# Designing a minibinder against a DUF3601 domain

The target is a DUF3601 domain-containing protein, possibly just one domain of it. The binding site lies mostly on strands bearing aromatic and charged side chains, bordered by loops and helices.

Target sequence: MQQNNFNDIRIDTGKKIKKIFGNKIRGIEYYDVVEEAGHWSFKIGFFAYDYFYVVFTYELDIIGFSIEVGNGRLISVMNTHNCYSNTDMEAYIRRIVEELELRIPDKYLQTRGWL

Starting 88-residue minibinder: NTIVDVDGVFYEVTARKIEAEPPSPERPYAYEVTIDGKPYTVPTKKKLNELAIRHLIVIAALLFSASKGFSAEELAEAFEEFKELLRQ

Structure prediction before any mutation:
Amino acid sequence: MQQNNFNDIRIDTGKKIKKIFGNKIRGIEYYDVVEEAGHWSFKIGFFAYDYFYVVFTYELDIIGFSIEVGNGRLISVMNTHNCYSNTDMEAYIRRIVEELELRIPDKYLQTRGWL
Amino acid sequence: NTIVDVDGVFYEVTARKIEAEPPSPERPYAYEVTIDGKPYTVPTKKKLNELAIRHLIVIAALLFSASKGFSAEELAEAFEEFKELLRQ
């Protein structure tokens, strides 16, 4: 039962990412999945706008989005502390989309039809 | 193992560094990429860090989804082209 809820969280999060990012992403990966007694974690990774590699991390109800910068380092998209259990995930992901677009040149987004 | 979702089709993909004689001096590193149990040897220009391994996995799934198969050279070329687009 708790295992089913964890898999539901992972799949539902992936579905919301695909829904909200739309054609700005071309596929998502699920990786580093750990499901042990008392420890649940997973990552979702994807290219966004053909511009960023983005990683969503879930660990023990704590969530966050990061982007790759430079030589394989990750930085947080938003400096907030969010828990999955009390977050409106659709609103959160829409906010992440807005934050990422602020970091992309407007001409690039316009050329791709995303602005 | 990694699961890659491309338009609702799910692929099981793995990638690992292997010790193999490189096919050319320009691509001295080799990785084994497995898609749904089918292995491909991919030569690369650089040793891949953890995130670059993630890139290779996703790109392999995207290419496989588009063509139902590819050569090691096709994957290597797609990987290098995509890395140049992500100039960060």
């Amino acid at each position: 039962m708790q295992q089913n809820n964890f898999n539901d969280i992972r799949i539902d999060t992936g579905k919301k990412i695909k829904k909200i990012f739309g054609n700005k992403i071309r596929g998502i990966e699920y990786y580093d999945v750990v499901e042990e007694a008392g420890h649940w974690s997973f990552k979702i990774g994807f290219f966004a706008y053909d511009y960023f590699y983005v990683v969503f991390t879930y660990e023990l109800d704590i969530i966050g989005f990061s982007i790759e910068v430079g030589n394989g380092r990750l930085i947080s998209v938003m400096n907030t502390h969010n828990c999955y259990s009390n977050t409106d995930m659709e609103a959160y992901i829409r906010r992440i989309v807005e934050e990422l677009e602020l970091r992309i040149p407007d001409k690039y987004l316009q050329t791709r039809g995303w602005l | 193992n990694t699961i890659v979702d491309v338009d609702g089709v799910f692929y099981e993909v793995t990638a690992r560094k292997i010790e193999a004689e490189p096919p050319s001096p320009e691509r001295p590193y080799a990785y084994e990429v497995t898609i749904d149990g089918k292995p491909y040897t991919v030569p690369t220009k650089k040793k891949l860090n953890e995130l670059a391994i993630r890139h290779l996995i996703v790109i392999a799934a995207l290419l496989f989804s588009a063509s139902k198969g590819f050569s090691a050279e096709e994957l290597a070329e797609a990987f290098e082209e995509f890395k140049e687009l992500l100039r960060q």

All structures and outcomes here come from computer prediction, and none has been measured. Each trial makes a substitution in the binder's parent sequence, the best design up to that point.

## N49W

Binder loop residue N49 only grazes target N71 and G72. What does tryptophan do here?

It is predicted to be severely damaging, leaving no reliable model of the complex. The large ring may not fit beside the target loop.

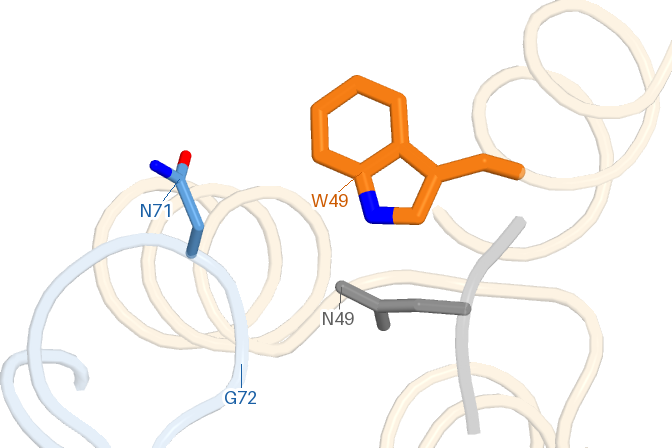
N49W overlaid on the parent's pose near target N71 and G72, with the old side chain gray, the new one orange and target residues blue. In every panel, a dashed line is a polar contact in that particular model; the text goes by what most predictions agree on, which may be fewer bonds.

## D5N

D5, in the binder's first strand, forms a salt bridge with target K18 and a backbone hydrogen bond with target I28. How does asparagine compare?

Computed binding goes down sharply, and no convincing pose emerges. Asparagine is similar in size but neutral, so the lost salt bridge is the likely cause.

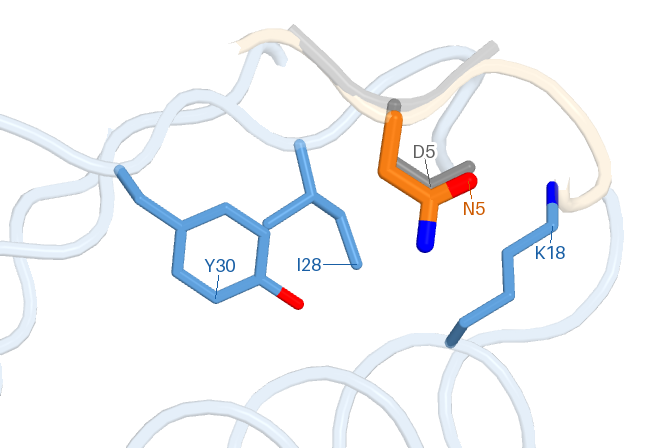
D5N near target K18, I28 and Y30.

## T2Y

On the same strand, T2 rests against target E29 and Y31. What follows from a change to tyrosine?

The substitution is predicted to be very damaging, with no dependable docking. Tyrosine may crowd the paired strands, and it gives up threonine's strand-favoring branched shape.

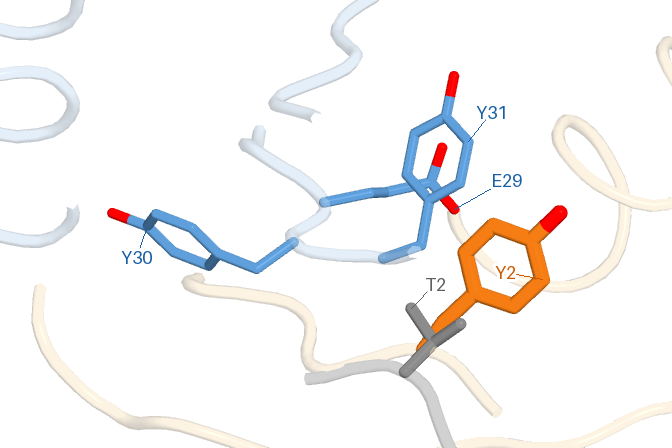
T2Y near target E29, Y30 and Y31.

## H55V

H55, in the binder's first helix, lies against target F47 and Y53 and hydrogen-bonds to target E68. How does valine fare?

Computed binding goes down steeply, and the binder's placement becomes uncertain. Valine probably falls short of the aromatic rings, and its side chain cannot hydrogen-bond.

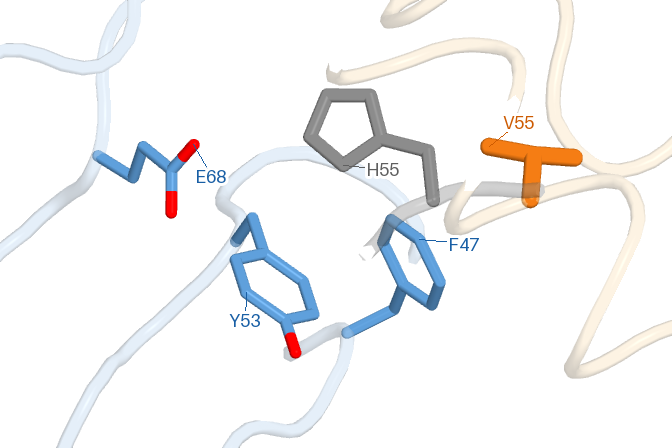
H55V near target F47, Y53 and E68.

## H55F

What if phenylalanine takes histidine's place among target F47, Y53 and E68?

This too is predicted to be highly damaging, without a trustworthy pose. A ring alone is apparently insufficient: both replacements remove the hydrogen bond to E68, suggesting that it matters.

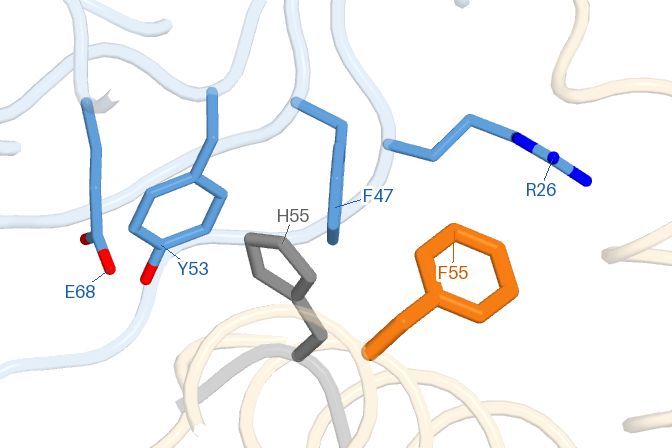
H55F near target R26, F47, Y53 and E68.

## F82L

F82, in the binder's second helix, touches target F47. What is the effect of leucine?

It is predicted to be tolerated, and the parent sequence stays. Leucine still meets F47, so this contact seems not to require an aromatic ring.

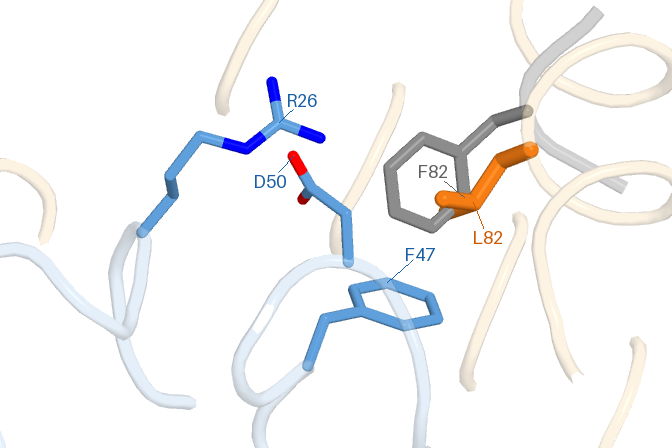
F82L near target R26, F47 and D50.

## L51S

L51, in the first helix, nestles against target Y53, E68, G72 and L74. What happens with serine?

Computed binding goes down substantially. Serine hydrogen-bonds to E68 but gives up leucine's packing. Elsewhere, new contacts include a hydrogen bond from binder N49 to target N71, while binder T2 and R54 lose target Y31 and Y53, respectively. The gains probably cannot offset the missing nonpolar surface.

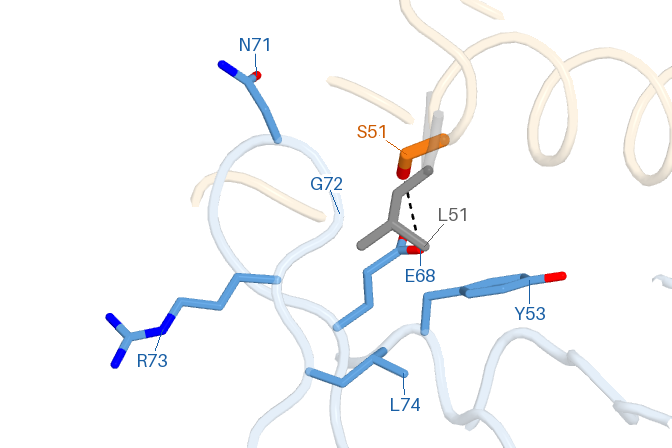
L51S near target Y53, E68, G72 and L74.

## F82D

How does aspartate serve where binder F82 meets target F47?

It is predicted to be strongly damaging, and no credible complex forms. A short, charged side chain is probably a poor partner for that nonpolar ring.

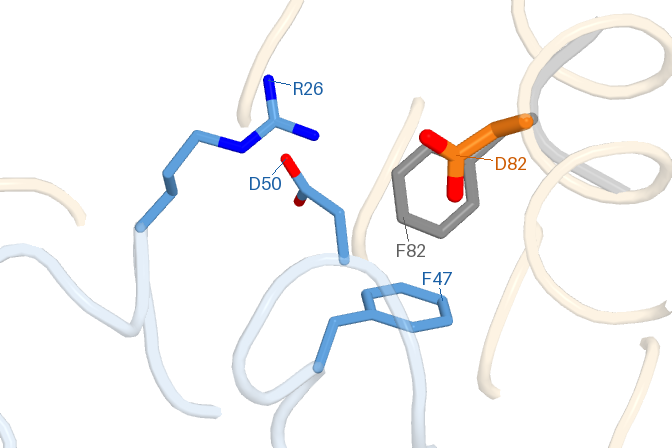
F82D overlaid on the parent's pose near target R26, F47 and D50.

## L62Q

L62, in the first helix, leans on target R26. What does glutamine bring?

Computed binding goes down heavily, with the pose left unresolved. Leucine may cover the hydrocarbon stretch of arginine better than a polar amide can.

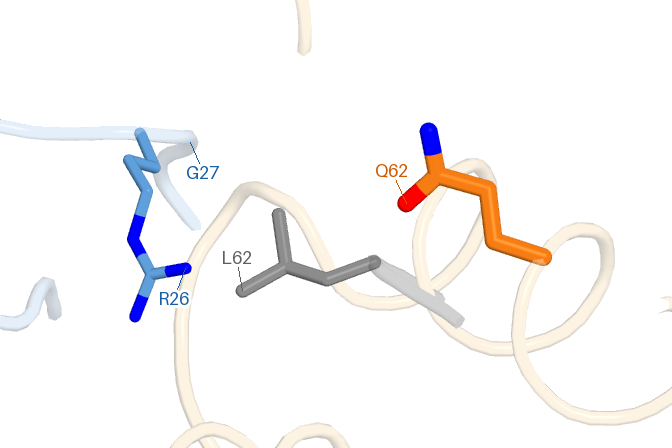
L62Q overlaid on the parent's pose near target R26 and G27.

## V58L

V58, also in the first helix, contacts target E29 and F47. What changes with leucine?

The substitution is predicted to be advantageous and joins the parent sequence. Leucine keeps those contacts and also reaches target I28, F46 and Y53, probably filling space that valine leaves empty. Binder V4 gains contact with E29, while binder L51 loses Y53.

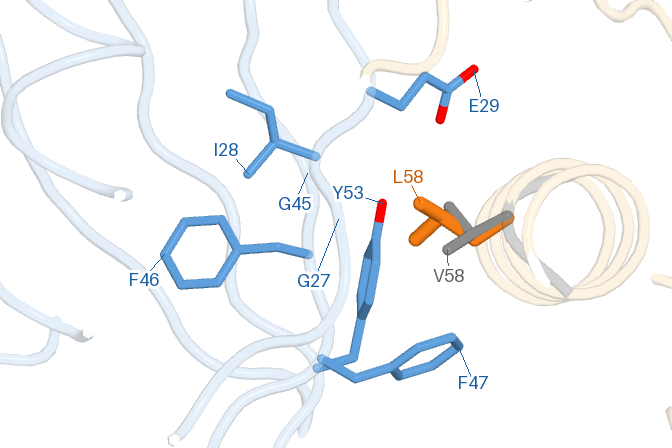
V58L near target I28, E29, F46, F47 and Y53.

## F82M

With V58L in place, binder F82 still touches target F47. How does methionine perform?

Computed binding goes up, and the parent sequence becomes V58L/F82M. Methionine retains F47, and binder L86 now meets target F52. The flexible side chain may let this end of the binder settle more closely.

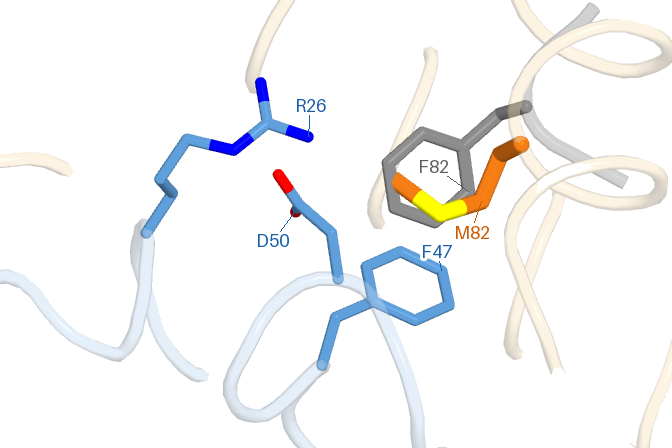
F82M near target R26, F47 and D50.

## N49L

In this parent sequence, binder N49 hydrogen-bonds to target N71. What comes of leucine?

It is predicted to be badly damaging, with no settled binding arrangement. Leucine cannot make that bond. Since tryptophan also fares poorly where the contact is faint, asparagine may help shape the binder's own loop.

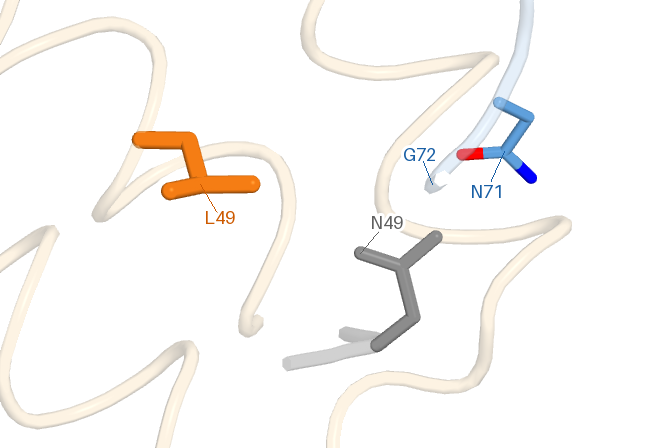
N49L overlaid on the parent's pose near target N71 and G72.

## V6K

V6, in the first strand, has no consistent contact with the target. What does lysine do?

Computed binding goes down drastically, and the complex cannot be modelled with confidence. The contacts do not explain this, though valine may support the binder's fold.

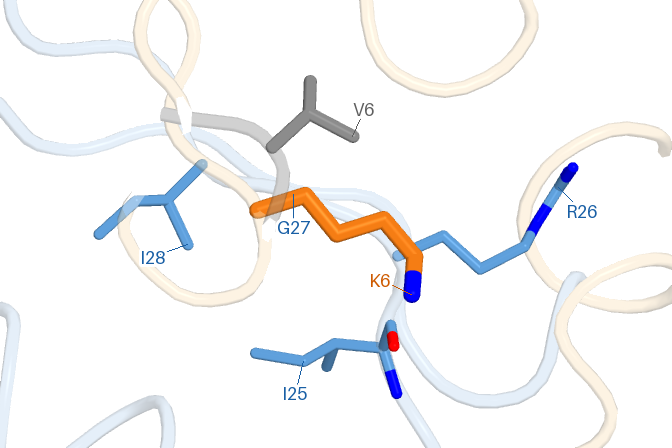
V6K overlaid on the parent's pose near target I25, R26, G27 and I28.

## L51T

Binder L51 now touches target E68, G72 and L74. How does threonine compare?

It is predicted to be tolerated but is not adopted. Threonine contacts target Y53, E68 and G72, while binder N49 loses its hydrogen bond to target N71. Its methyl group may preserve packing that serine cannot, although the two trials have different parents.

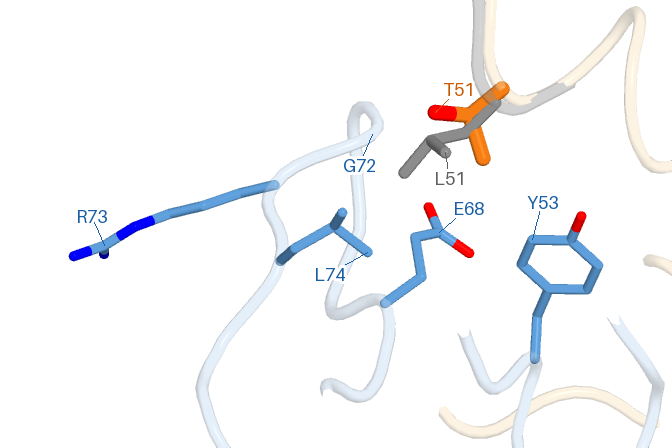
L51T near target Y53, E68, G72 and L74.

## L85R

L85, in the second helix, lightly brushes target D50, Y51 and R112. What results from arginine?

Computed binding is essentially unchanged, so the parent sequence stands. Arginine forms a salt bridge with D50 but sits near the positive R112, and the effects may cancel. Added contacts elsewhere, with target I28 and E29, bring no clear net gain.

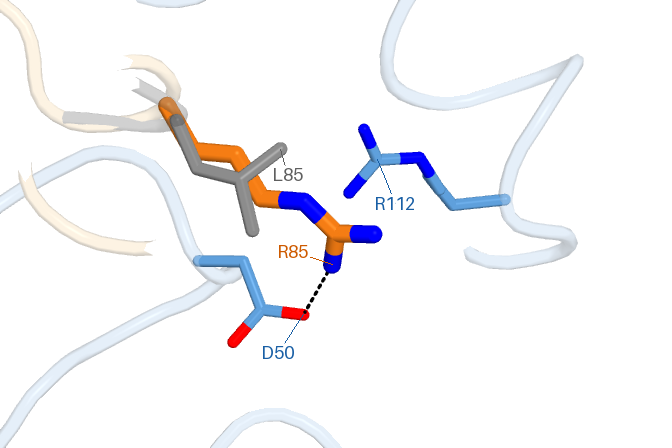
L85R near target D50 and R112.

## L58K

Binder L58 sits against target E29, F46 and F47. How does lysine fare there?

It is predicted to be deeply damaging, yielding no reliable pose. Despite the acidic E29 nearby, burying a charge beside the phenylalanines is probably too costly.

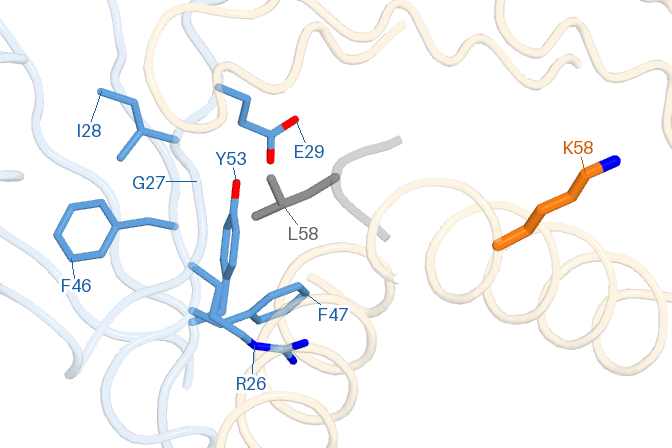
L58K overlaid on the parent's pose near target E29, F46, F47 and Y53.

## R87H

R87, in the binder's tail, lies along target Y51 and shares a backbone hydrogen bond with it. What happens with histidine?

The substitution is predicted to be tolerated and is not carried forward. Histidine only skims target Y51 and E68. Binder L85 gains contact with target D50, while binder N49 loses its bond to target N71. The tail's exact contacts seem dispensable.

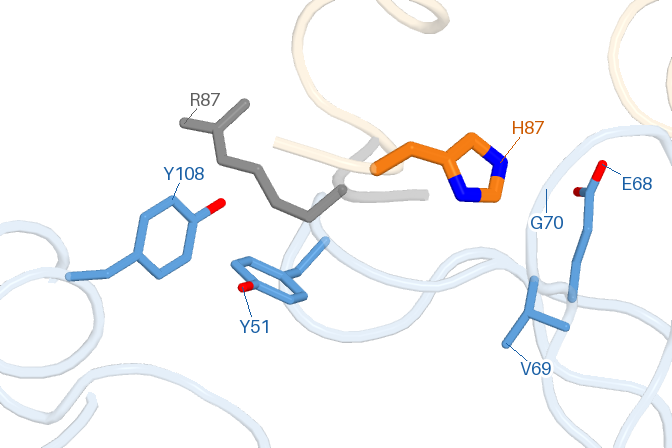
R87H near target Y51, E68 and G70.

## What this target wants from a binder

The best design is V58L/F82M, with a confidently modelled interface and far better predicted binding than the start.

Final sequence: NTIVDVDGVFYEVTARKIEAEPPSPERPYAYEVTIDGKPYTVPTKKKLNELAIRHLILIAALLFSASKGFSAEELAEAFEEMKELLRQ

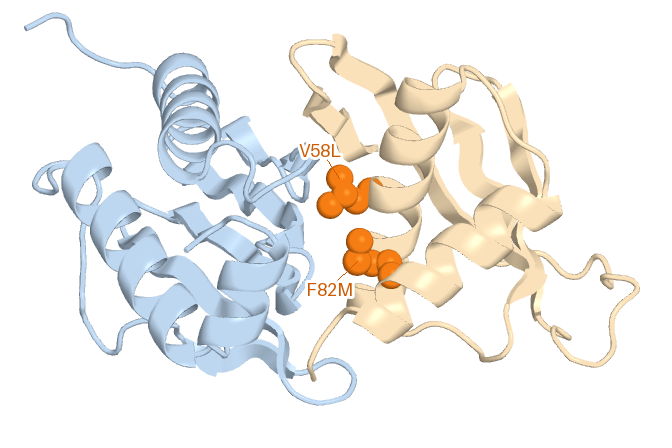
The final complex, with the target pale blue, the binder pale orange and the V58L/F82M side chains as orange spheres.

The predictions favor a binder strand that pairs through the backbone with target I28 and Y30, keeping threonine at 2, valine at 6 and aspartate at 5 to meet target K18.

They also favor nonpolar cover around target F47: leucine at binder position 58 and methionine at 82, supported by I59 and L86. The first helix does best with histidine at 55 for target E68, leucine at 62 against target R26, and leucine or threonine at 51. Binder R54 forms a salt bridge with target E29, though its importance is untested. Loop position 49 favors asparagine, while 85 and 87 allow some variation.

The predictions disfavor charge at 6, 58 or 82, bulky rings at 2 or 49, serine at 51, glutamine at 62, and removing the polar groups at 5, 49 or 55.